The target is 6,7-dimethyl-8-ribityllumazine synthase, an enzyme of riboflavin biosynthesis. The site is mostly helical, with contributions from a strand and a loop, and mixes nonpolar patches with charged side chains.

Target sequence: MAKSIAIVAGSFHKDLVDKMVDEARKAASENNLIVEEVSWVPGSMEVPLQLKRLLIRESIEGAVVLGIIEKGDTDHGLVMGQAVTKGIIDLQLTSMKPIGYGIIGPGATDNQIESRLLPYARKAVLAVSEMLSN

The starting design is a 68-residue minibinder: SEIDEMLASYSEDRREEFLFNVFADIVVDIDAGLEPLELDMDIYARAIKVLGPEEVKRDLEKAKKAVQ

Computed backbone of the complex, before any changes:
Amino acid sequence: MAKSIAIVAGSFHKDLVDKMVDEARKAASENNLIVEEVSWVPGSMEVPLQLKRLLIRESIEGAVVLGIIEKGDTDHGLVMGQAVTKGIIDLQLTSMKPIGYGIIGPGATDNQIESRLLPYARKAVLAVSEMLSN
Amino acid sequence: SEIDEMLASYSEDRREEFLFNVFADIVVDIDAGLEPLELDMDIYARAIKVLGPEEVKRDLEKAKKAVQ
């Protein structure tokens, strides 16, 4: 029986993140996952709240975060912030539902962003799919 | 360095999740025929220094399984 997931997508470079969402939908279909909702947020501060709203739904068994970090921001841990990262860990442990990360950057050039749109979106879905298969 | 201090300051759970995401990005880049991002490789090198090569190798294998 197919399991449902949600996608939370950051609106920065929305036209590029739309391509990531499209690839995530394809990867989800290939792995027998239903994308029940795609939810757009303006920035990282809204990610944990939106994830919590979605993951409290019984029908949603996991989630994927997609986005692009503009040049000049810091590494993956600093992009999500220590508090945001801890919040996401707490959400996984509290809900017992996996969350996949498909965030590009920081420090990526335009070419590096373009080449990573599809593989990073796919990676995030595959991580969720793996965790749900246990 | 700033990365060294960050890694040393993390609780074990927070450090594990942070490194998992970095290692997963590196694996995906290599699998796609791309050079990993410079920051990701800096973090990988500092993780070896802070945690030791055997722990990093095990963590990298976990990331490989999760994204393949």

All structures and outcomes here come from computed predictions, not from laboratory measurement. Replacements are always in the binder, and each mutant is made from the best design so far.

## Mutant 1: F18Y/D25N

Problem: In the binder's second helix, Phe18 has no steady target contact, while Asp25 rests on target Tyr120 and forms a salt bridge with Lys123. F18Y/D25N would impair recognition of the target. True?

Solution: Not true; recognition is predicted to improve, and both replacements are carried forward. Tyr18 meets target Thr85, while Asn25 stays against Tyr120 and hydrogen-bonds to Lys123. The added packing may help, and a neutral partner seems sufficient for the lysine, but neither replacement can be credited alone.

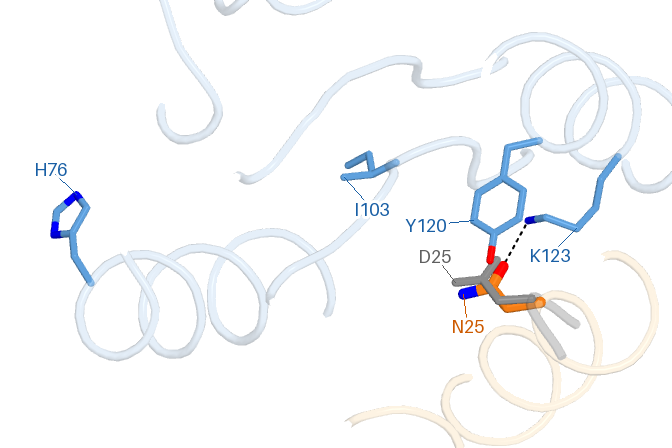
D25N beside target His76, Ile103, Tyr120 and Lys123, with the old side chain gray, the new one orange and target residues blue. In every panel, a dashed line is a polar contact in that particular model; the description keeps to bonds found in a majority of the models.

## Mutant 2: L34Q

Problem: Leu34, in a binder loop, lies against target Ser115 and Arg116. Is it correct to say that L34Q outperforms the best design so far?

Solution: Incorrect; it is predicted to underperform, so leucine stays. Gln34 hydrogen-bonds to both residues, and binder Tyr18 and Asn25 gain packing against target Ile89 and Lys123, respectively. The new bonds probably compete with water and fail to repay the loss of leucine's nonpolar contact.

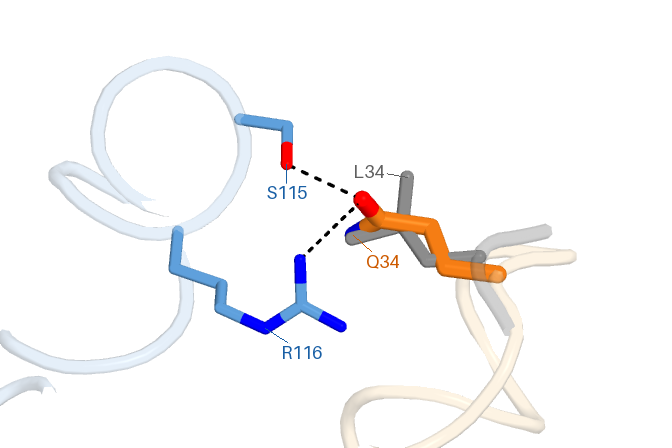
L34Q beside target Ser115 and Arg116.

## Mutant 3: E17M/L34Y/P36E

Problem: Glu17, in the binder's second helix, touches target Ile89 and hydrogen-bonds to Gln92. In the binder loop, Leu34 contacts target Ser115 and Arg116, and Pro36 grazes Arg116. Is E17M/L34Y/P36E worse at binding?

Solution: Yes, it is predicted to be far worse and is dropped. It cannot be placed reliably on the target, so no contacts explain the loss. Tyrosine's bulk or the loss of proline's rigidity might disturb the loop.

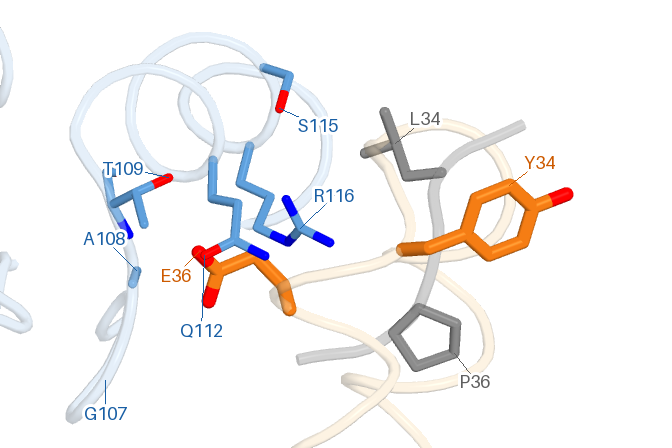
L34Y/P36E laid onto the earlier design's pose, near target Ala108, Gln112, Ser115 and Arg116.

## Mutant 4: L39Y

Problem: Leu39, in the binder's third helix, sits against target Pro106. In deciding which designs to keep, should we expect L39Y to bind worse?

Solution: Yes, the prediction is far worse, and leucine remains. The modelled binding position is uncertain. One inference is that a large, rigid aromatic ring does not fit beside the target loop.

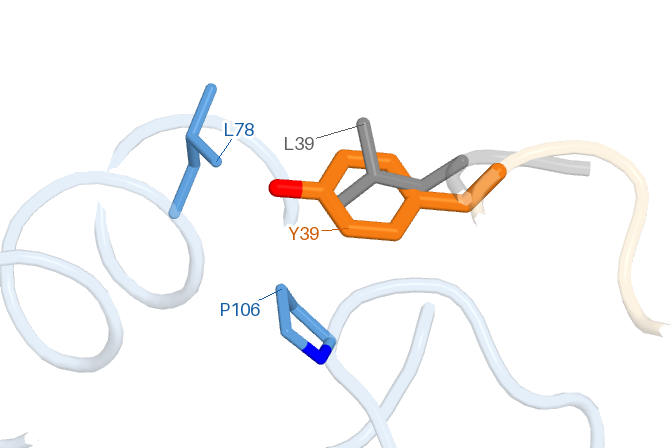
L39Y laid onto the earlier design's pose, near target Leu78 and Pro106.

## Mutant 5: M6H/P36D

Problem: Met6, in the binder's first helix, contacts target Gln82, and binder Pro36 brushes target Arg116. Should we worry that M6H/P36D might wreck binding?

Solution: Yes, binding is predicted to worsen greatly, and neither replacement is kept. With no dependable arrangement of the complex, the cause is unresolved. This mutant shares with mutant 3 an acid in place of Pro36, which suggests, without isolating it, a role for proline in shaping the loop.

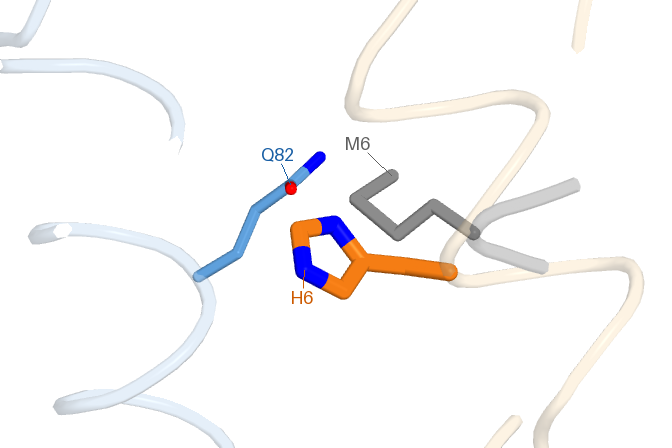
M6H laid onto the earlier design's pose, near target Gln82.

## Mutant 6: N25K

Problem: Binder Asn25 rests on target Tyr120 and hydrogen-bonds to Lys123. N25K would impair recognition. True?

Solution: True, predicted recognition is impaired, so asparagine stays. Lys25 still touches Tyr120, but its hydrogen bond goes to the backbone of target Gly105. Binder Met6 gains contact with target Leu78, while binder Glu17 loses its bond to target Gln92. A positive charge is probably a poor neighbor for Lys123.

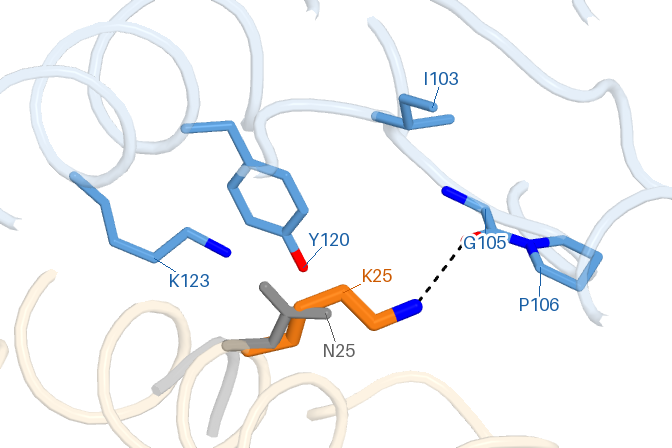
N25K among target Ile103, Gly105, Pro106, Tyr120 and Lys123.

## Mutant 7: Y10F/D29E/E35V

Problem: Binder loop residue Tyr10 grazes target Gln82 and Lys86. Asp29, in the binder's second helix, forms a salt bridge with target Arg116 and both touches and hydrogen-bonds to Tyr120. Binder loop residue Glu35 makes a backbone hydrogen bond to Arg116. Is it correct that Y10F/D29E/E35V outperforms the best design so far?

Solution: Incorrect; it is predicted to underperform by a wide margin and is discarded. No trustworthy complex emerges. Glutamate keeps the charge at position 29, but its extra length may spoil the geometry of several contacts. The other replacements could also contribute.

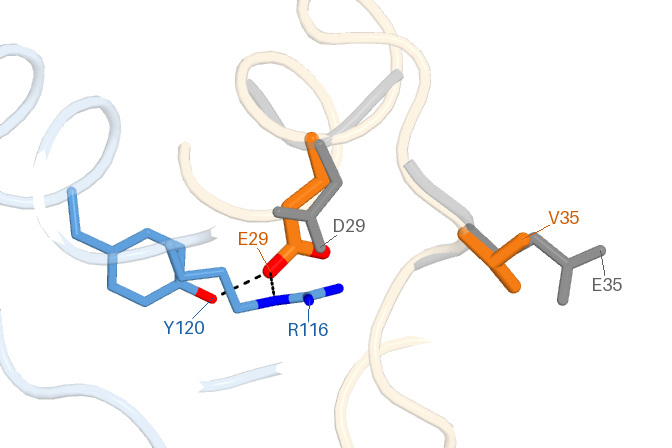
D29E/E35V beside target Arg116 and Tyr120.

## Mutant 8: E17S

Problem: Binder Glu17 touches target Ile89 and hydrogen-bonds to Gln92. Is E17S worse at binding?

Solution: No, predicted binding is about equivalent, and the best design so far is unchanged. Ser17 keeps the Ile89 contact without the hydrogen bond, suggesting that neither that bond nor the negative charge contributes much.

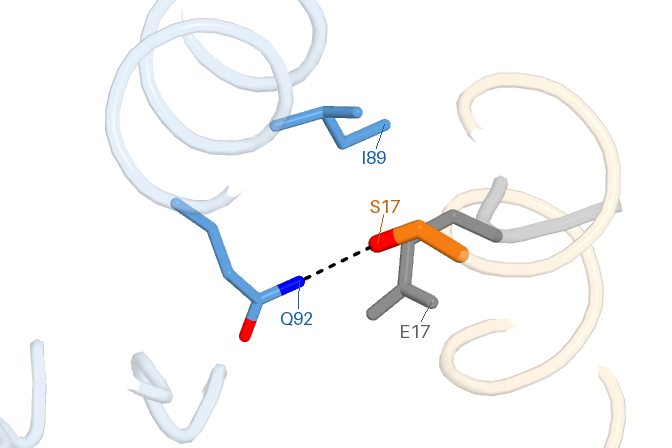
E17S beside target Ile89 and Gln92.

## Mutant 9: V28D

Problem: Val28, in the binder's second helix, nestles among target Pro119, Tyr120 and Lys123. As we choose what to keep, should V28D be expected to bind worse?

Solution: Yes, it is expected to bind far worse, so valine is retained. The mutant has no reliable placement. Although Lys123 offers an opposite charge, setting a carboxylate against proline and tyrosine rings probably costs too much in lost hydration.

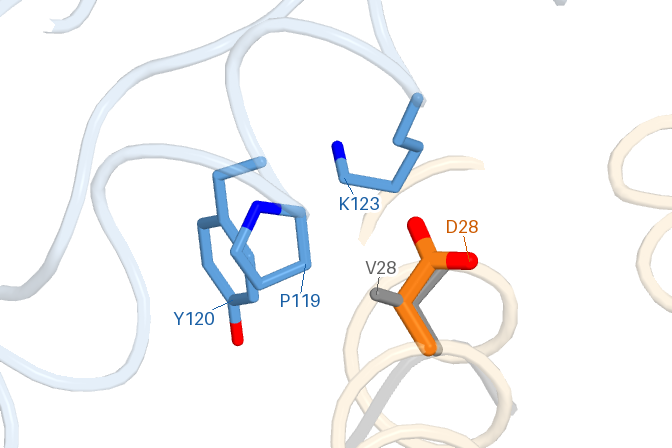
V28D laid onto the earlier design's pose, near target Pro119, Tyr120 and Lys123.

## Mutant 10: Y10L/V28A

Problem: Binder Tyr10 lightly touches target Gln82 and Lys86, and binder Val28 contacts target Pro119, Tyr120 and Lys123. Is there reason to worry about Y10L/V28A?

Solution: Yes, binding is predicted to worsen, and the pair is dropped. Leu10 settles against Gln82, but Ala28 reaches only Lys123. The binder also loses Glu17's bond to target Gln92 and Val67's contact with target Lys123, while its Glu2 approaches the like-charged target Asp75. Alanine may underfill its patch, though its effect is not isolated.

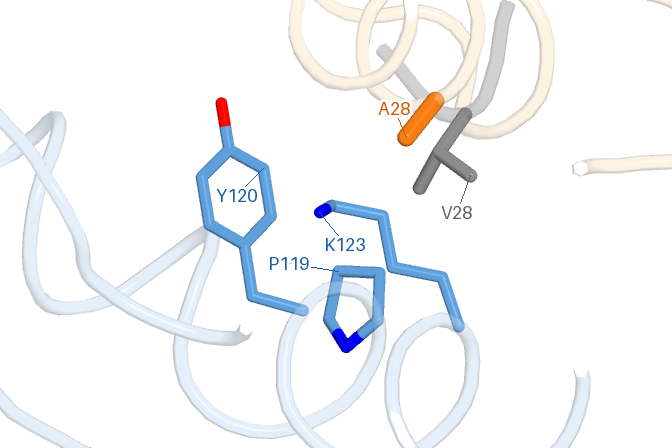
V28A beside target Pro119, Tyr120 and Lys123.

## Mutant 11: R14Q

Problem: Arg14, in the binder's second helix, currently lies against target Ile89 and forms a salt bridge with Asp90. R14Q would impair recognition. True?

Solution: Not true; predicted recognition improves, and R14Q is carried forward. Gln14 keeps the Ile89 contact and hydrogen-bonds to Asp90, and binder Tyr18 now reaches Ile89 too. In the starting model, Arg14 lies close to target Lys86, so a neutral amide may satisfy Asp90 while avoiding repulsion from that lysine.

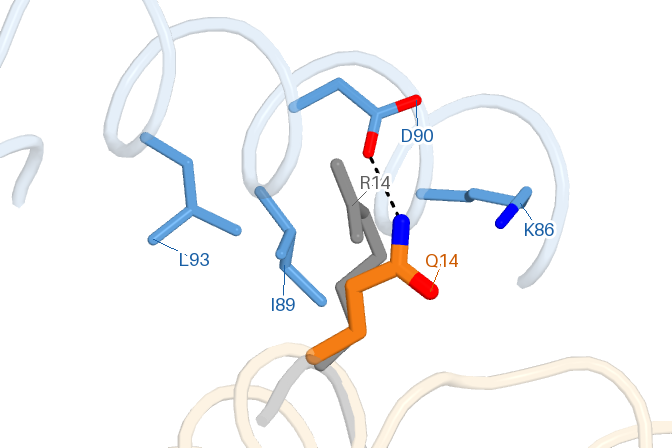
R14Q among target Lys86, Ile89, Asp90 and Leu93.

## Mutant 12: Q14D/E17R

Problem: Binder Gln14 and Glu17 both touch target Ile89, and hydrogen-bond to target Asp90 and Gln92, respectively. Is it correct to say that Q14D/E17R outperforms the best design so far?

Solution: Incorrect; its predicted performance is far poorer, and it is set aside. Asp14 forms a salt bridge with target Lys86 but sits near the negative Asp90. Arg17 lies on target Ile89 and Leu93 without bonding to Gln92. Binder Ser9 gains a hydrogen bond to target Gln82, while binder Tyr18 leaves Ile89. Either charge at position 14 seems to meet a repelling neighbor, though Arg17 may share the blame.

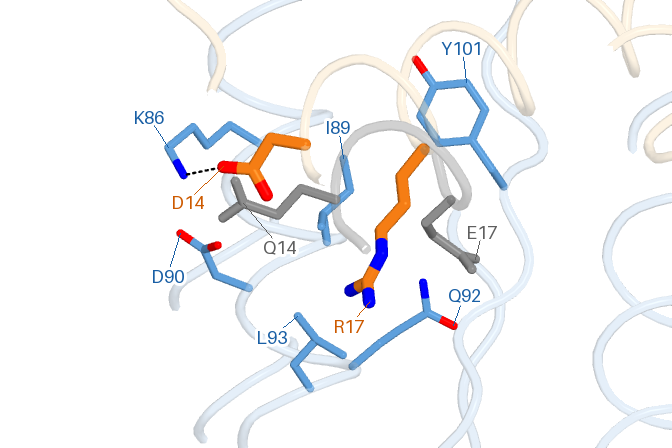
Q14D/E17R among target Lys86, Ile89, Asp90, Gln92 and Leu93.

## Mutant 13: L39A

Problem: Binder Leu39 now contacts both target Leu78 and Pro106. Is L39A worse at binding?

Solution: No, it is computed to be roughly equivalent, and leucine stays. Ala39 only skims Pro106. Taken with L39Y, this suggests that excess bulk matters more here than lost packing.

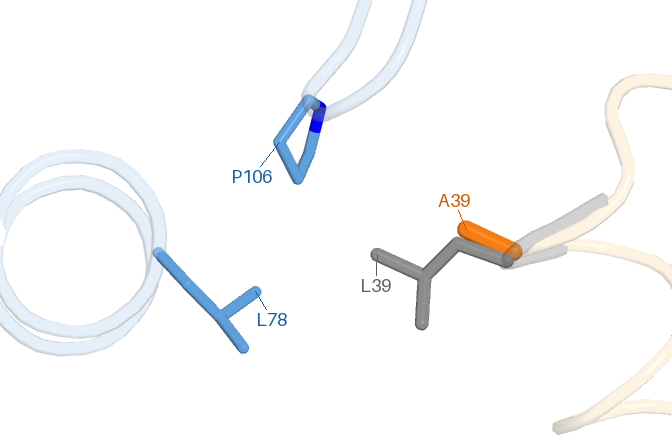
L39A beside target Leu78 and Pro106.

## Mutant 14: N25S

Problem: Binder Asn25 contacts target Tyr120 and hydrogen-bonds to Lys123. When selecting designs, should we expect N25S to bind worse?

Solution: No, predicted binding is about the same, and asparagine is retained. Ser25 preserves both interactions, so a small, neutral hydrogen-bonding group appears to be enough.

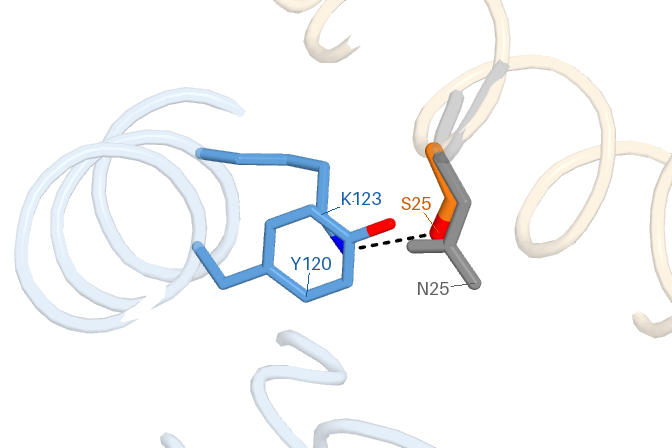
N25S beside target Tyr120 and Lys123.

## Mutant 15: E17A

Problem: Binder Glu17 still touches target Ile89 and hydrogen-bonds to Gln92. Should we fear that E17A might wreck binding?

Solution: No, it leaves predicted binding about where it is, and is not adopted. Ala17 still reaches Ile89. As with serine, the bond to Gln92 appears dispensable.

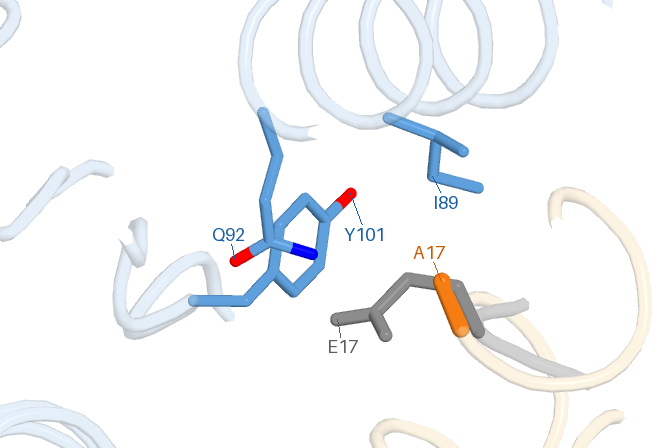
E17A beside target Ile89, Gln92 and Tyr101.

## Mutant 16: E17Q/Y18F/V28T

Problem: Binder Glu17 contacts target Ile89 and Gln92, binder Tyr18 rests on target Thr85 and Ile89, and binder Val28 meets target Pro119, Tyr120 and Lys123. E17Q/Y18F/V28T would impair recognition. True?

Solution: Not true; recognition is predicted to improve, and all three are carried forward. Gln17 and Thr28 keep their predecessors' contacts, Phe18 touches only Thr85, and binder Ala24 loses its packing against target Lys123. These contacts do not explain the gain, and no replacement is isolated. Threonine's valine-like shape probably lets it fit, and the return to phenylalanine suggests that position 18 needs no hydroxyl.

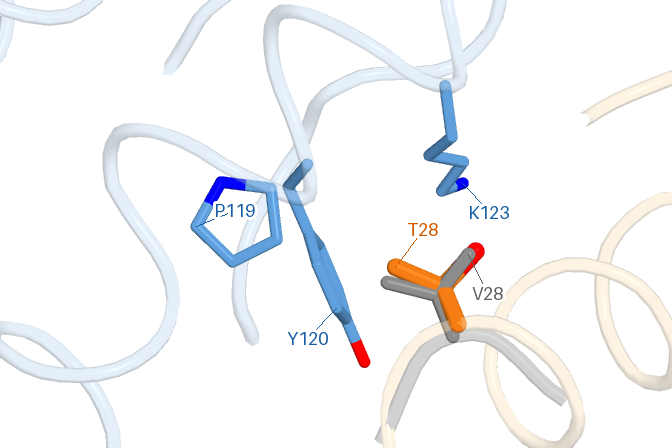
V28T beside target Pro119, Tyr120 and Lys123.

## Mutant 17: S9Q/T28Q

Problem: Ser9, in the binder's first helix, makes no consistent target contact, while binder Thr28 sits among target Pro119, Tyr120 and Lys123. Is it correct that S9Q/T28Q outperforms the best design so far?

Solution: Incorrect; it is predicted to fall far short and is not kept. Its position on the target is unresolved. Glutamine may be too long and polar for the space that valine and threonine occupy, although S9Q cannot be excluded as a cause.

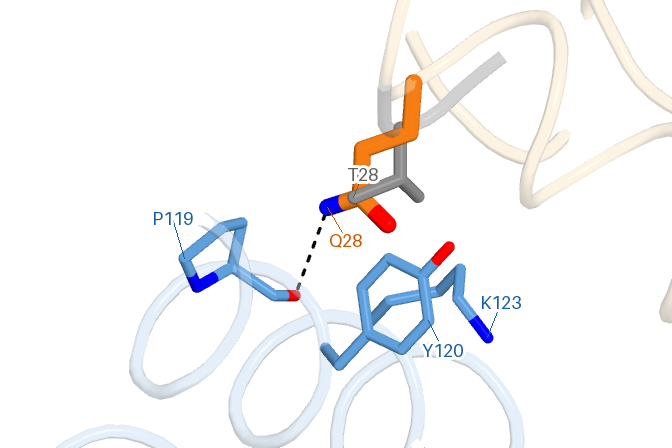
T28Q beside target Pro119, Tyr120 and Lys123.

## Mutant 18: M6T/Y10L/A24N

Problem: Binder Met6 and Tyr10 lie against target Gln82 and Lys86, respectively. Ala24, in the binder's second helix, grazes target Lys123. Is M6T/Y10L/A24N worse at binding?

Solution: Yes, it is predicted to be much worse and is dropped. Thr6 and Leu10 both contact Gln82, and Asn24 only brushes Lys123. Binder Ser9 gains a hydrogen bond to Gln82, but binder Glu2 presses against the like-charged target Asp75. Binder Gln14 and Gln17 lose their hydrogen bonds, and binder Phe20 leaves target Ala127. Such scattered changes suggest a shifted binder. Mutant 10, which shares Y10L, shows the same meeting of acids, but neither mutant isolates that replacement.

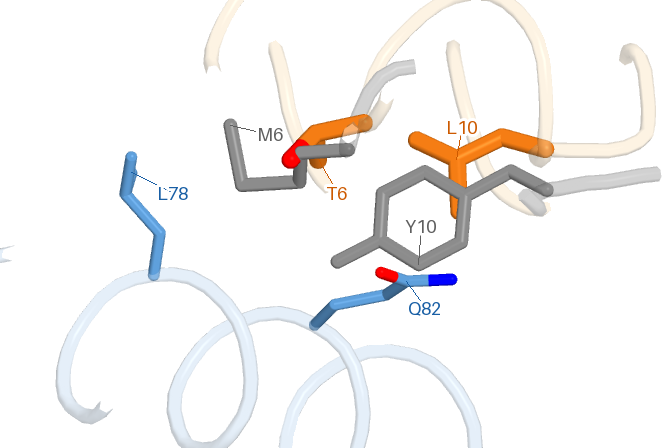
M6T/Y10L near target Leu78 and Gln82, with the old binder laid onto the new pose.

## What the target wants

The best design overall is mutant 16, predicted to bind far better than the start, with a confidently modelled interface. Its net replacements are R14Q/E17Q/D25N/V28T.

Final sequence: SEIDEMLASYSEDQREQFLFNVFANIVTDIDAGLEPLELDMDIYARAIKVLGPEEVKRDLEKAKKAVQ

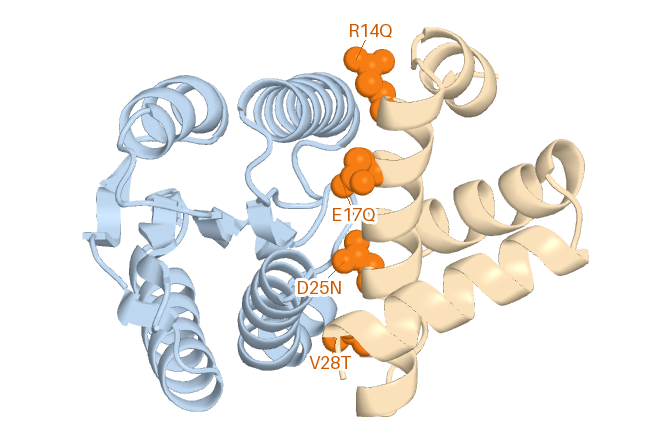
The whole final complex, with the target pale blue, the binder pale orange and side chains that differ from the start as orange spheres.

The predictions favor an interface carried by the binder's second helix and the following loop. Binder position 28 suits a compact, branched side chain, valine or threonine, against target Pro119, Tyr120 and Lys123. Neutral hydrogen-bonding groups are favored at binder position 14, where glutamine meets target Asp90, and at 25, where asparagine or serine meets target Lys123. Binder position 18 accepts phenylalanine or tyrosine against target Thr85, and positions 17 and 39 tolerate small side chains.

Around target Arg116, the predictions favor leucine over glutamine at binder position 34. They also support keeping binder Asp29 and Pro36 there, and Met6 and Tyr10 elsewhere, though that evidence comes only from combined replacements. They disfavor charge at binder position 14, lysine at 25, aspartate at 28 and tyrosine at 39, and probably also a side chain at 28 that is much smaller or longer than valine.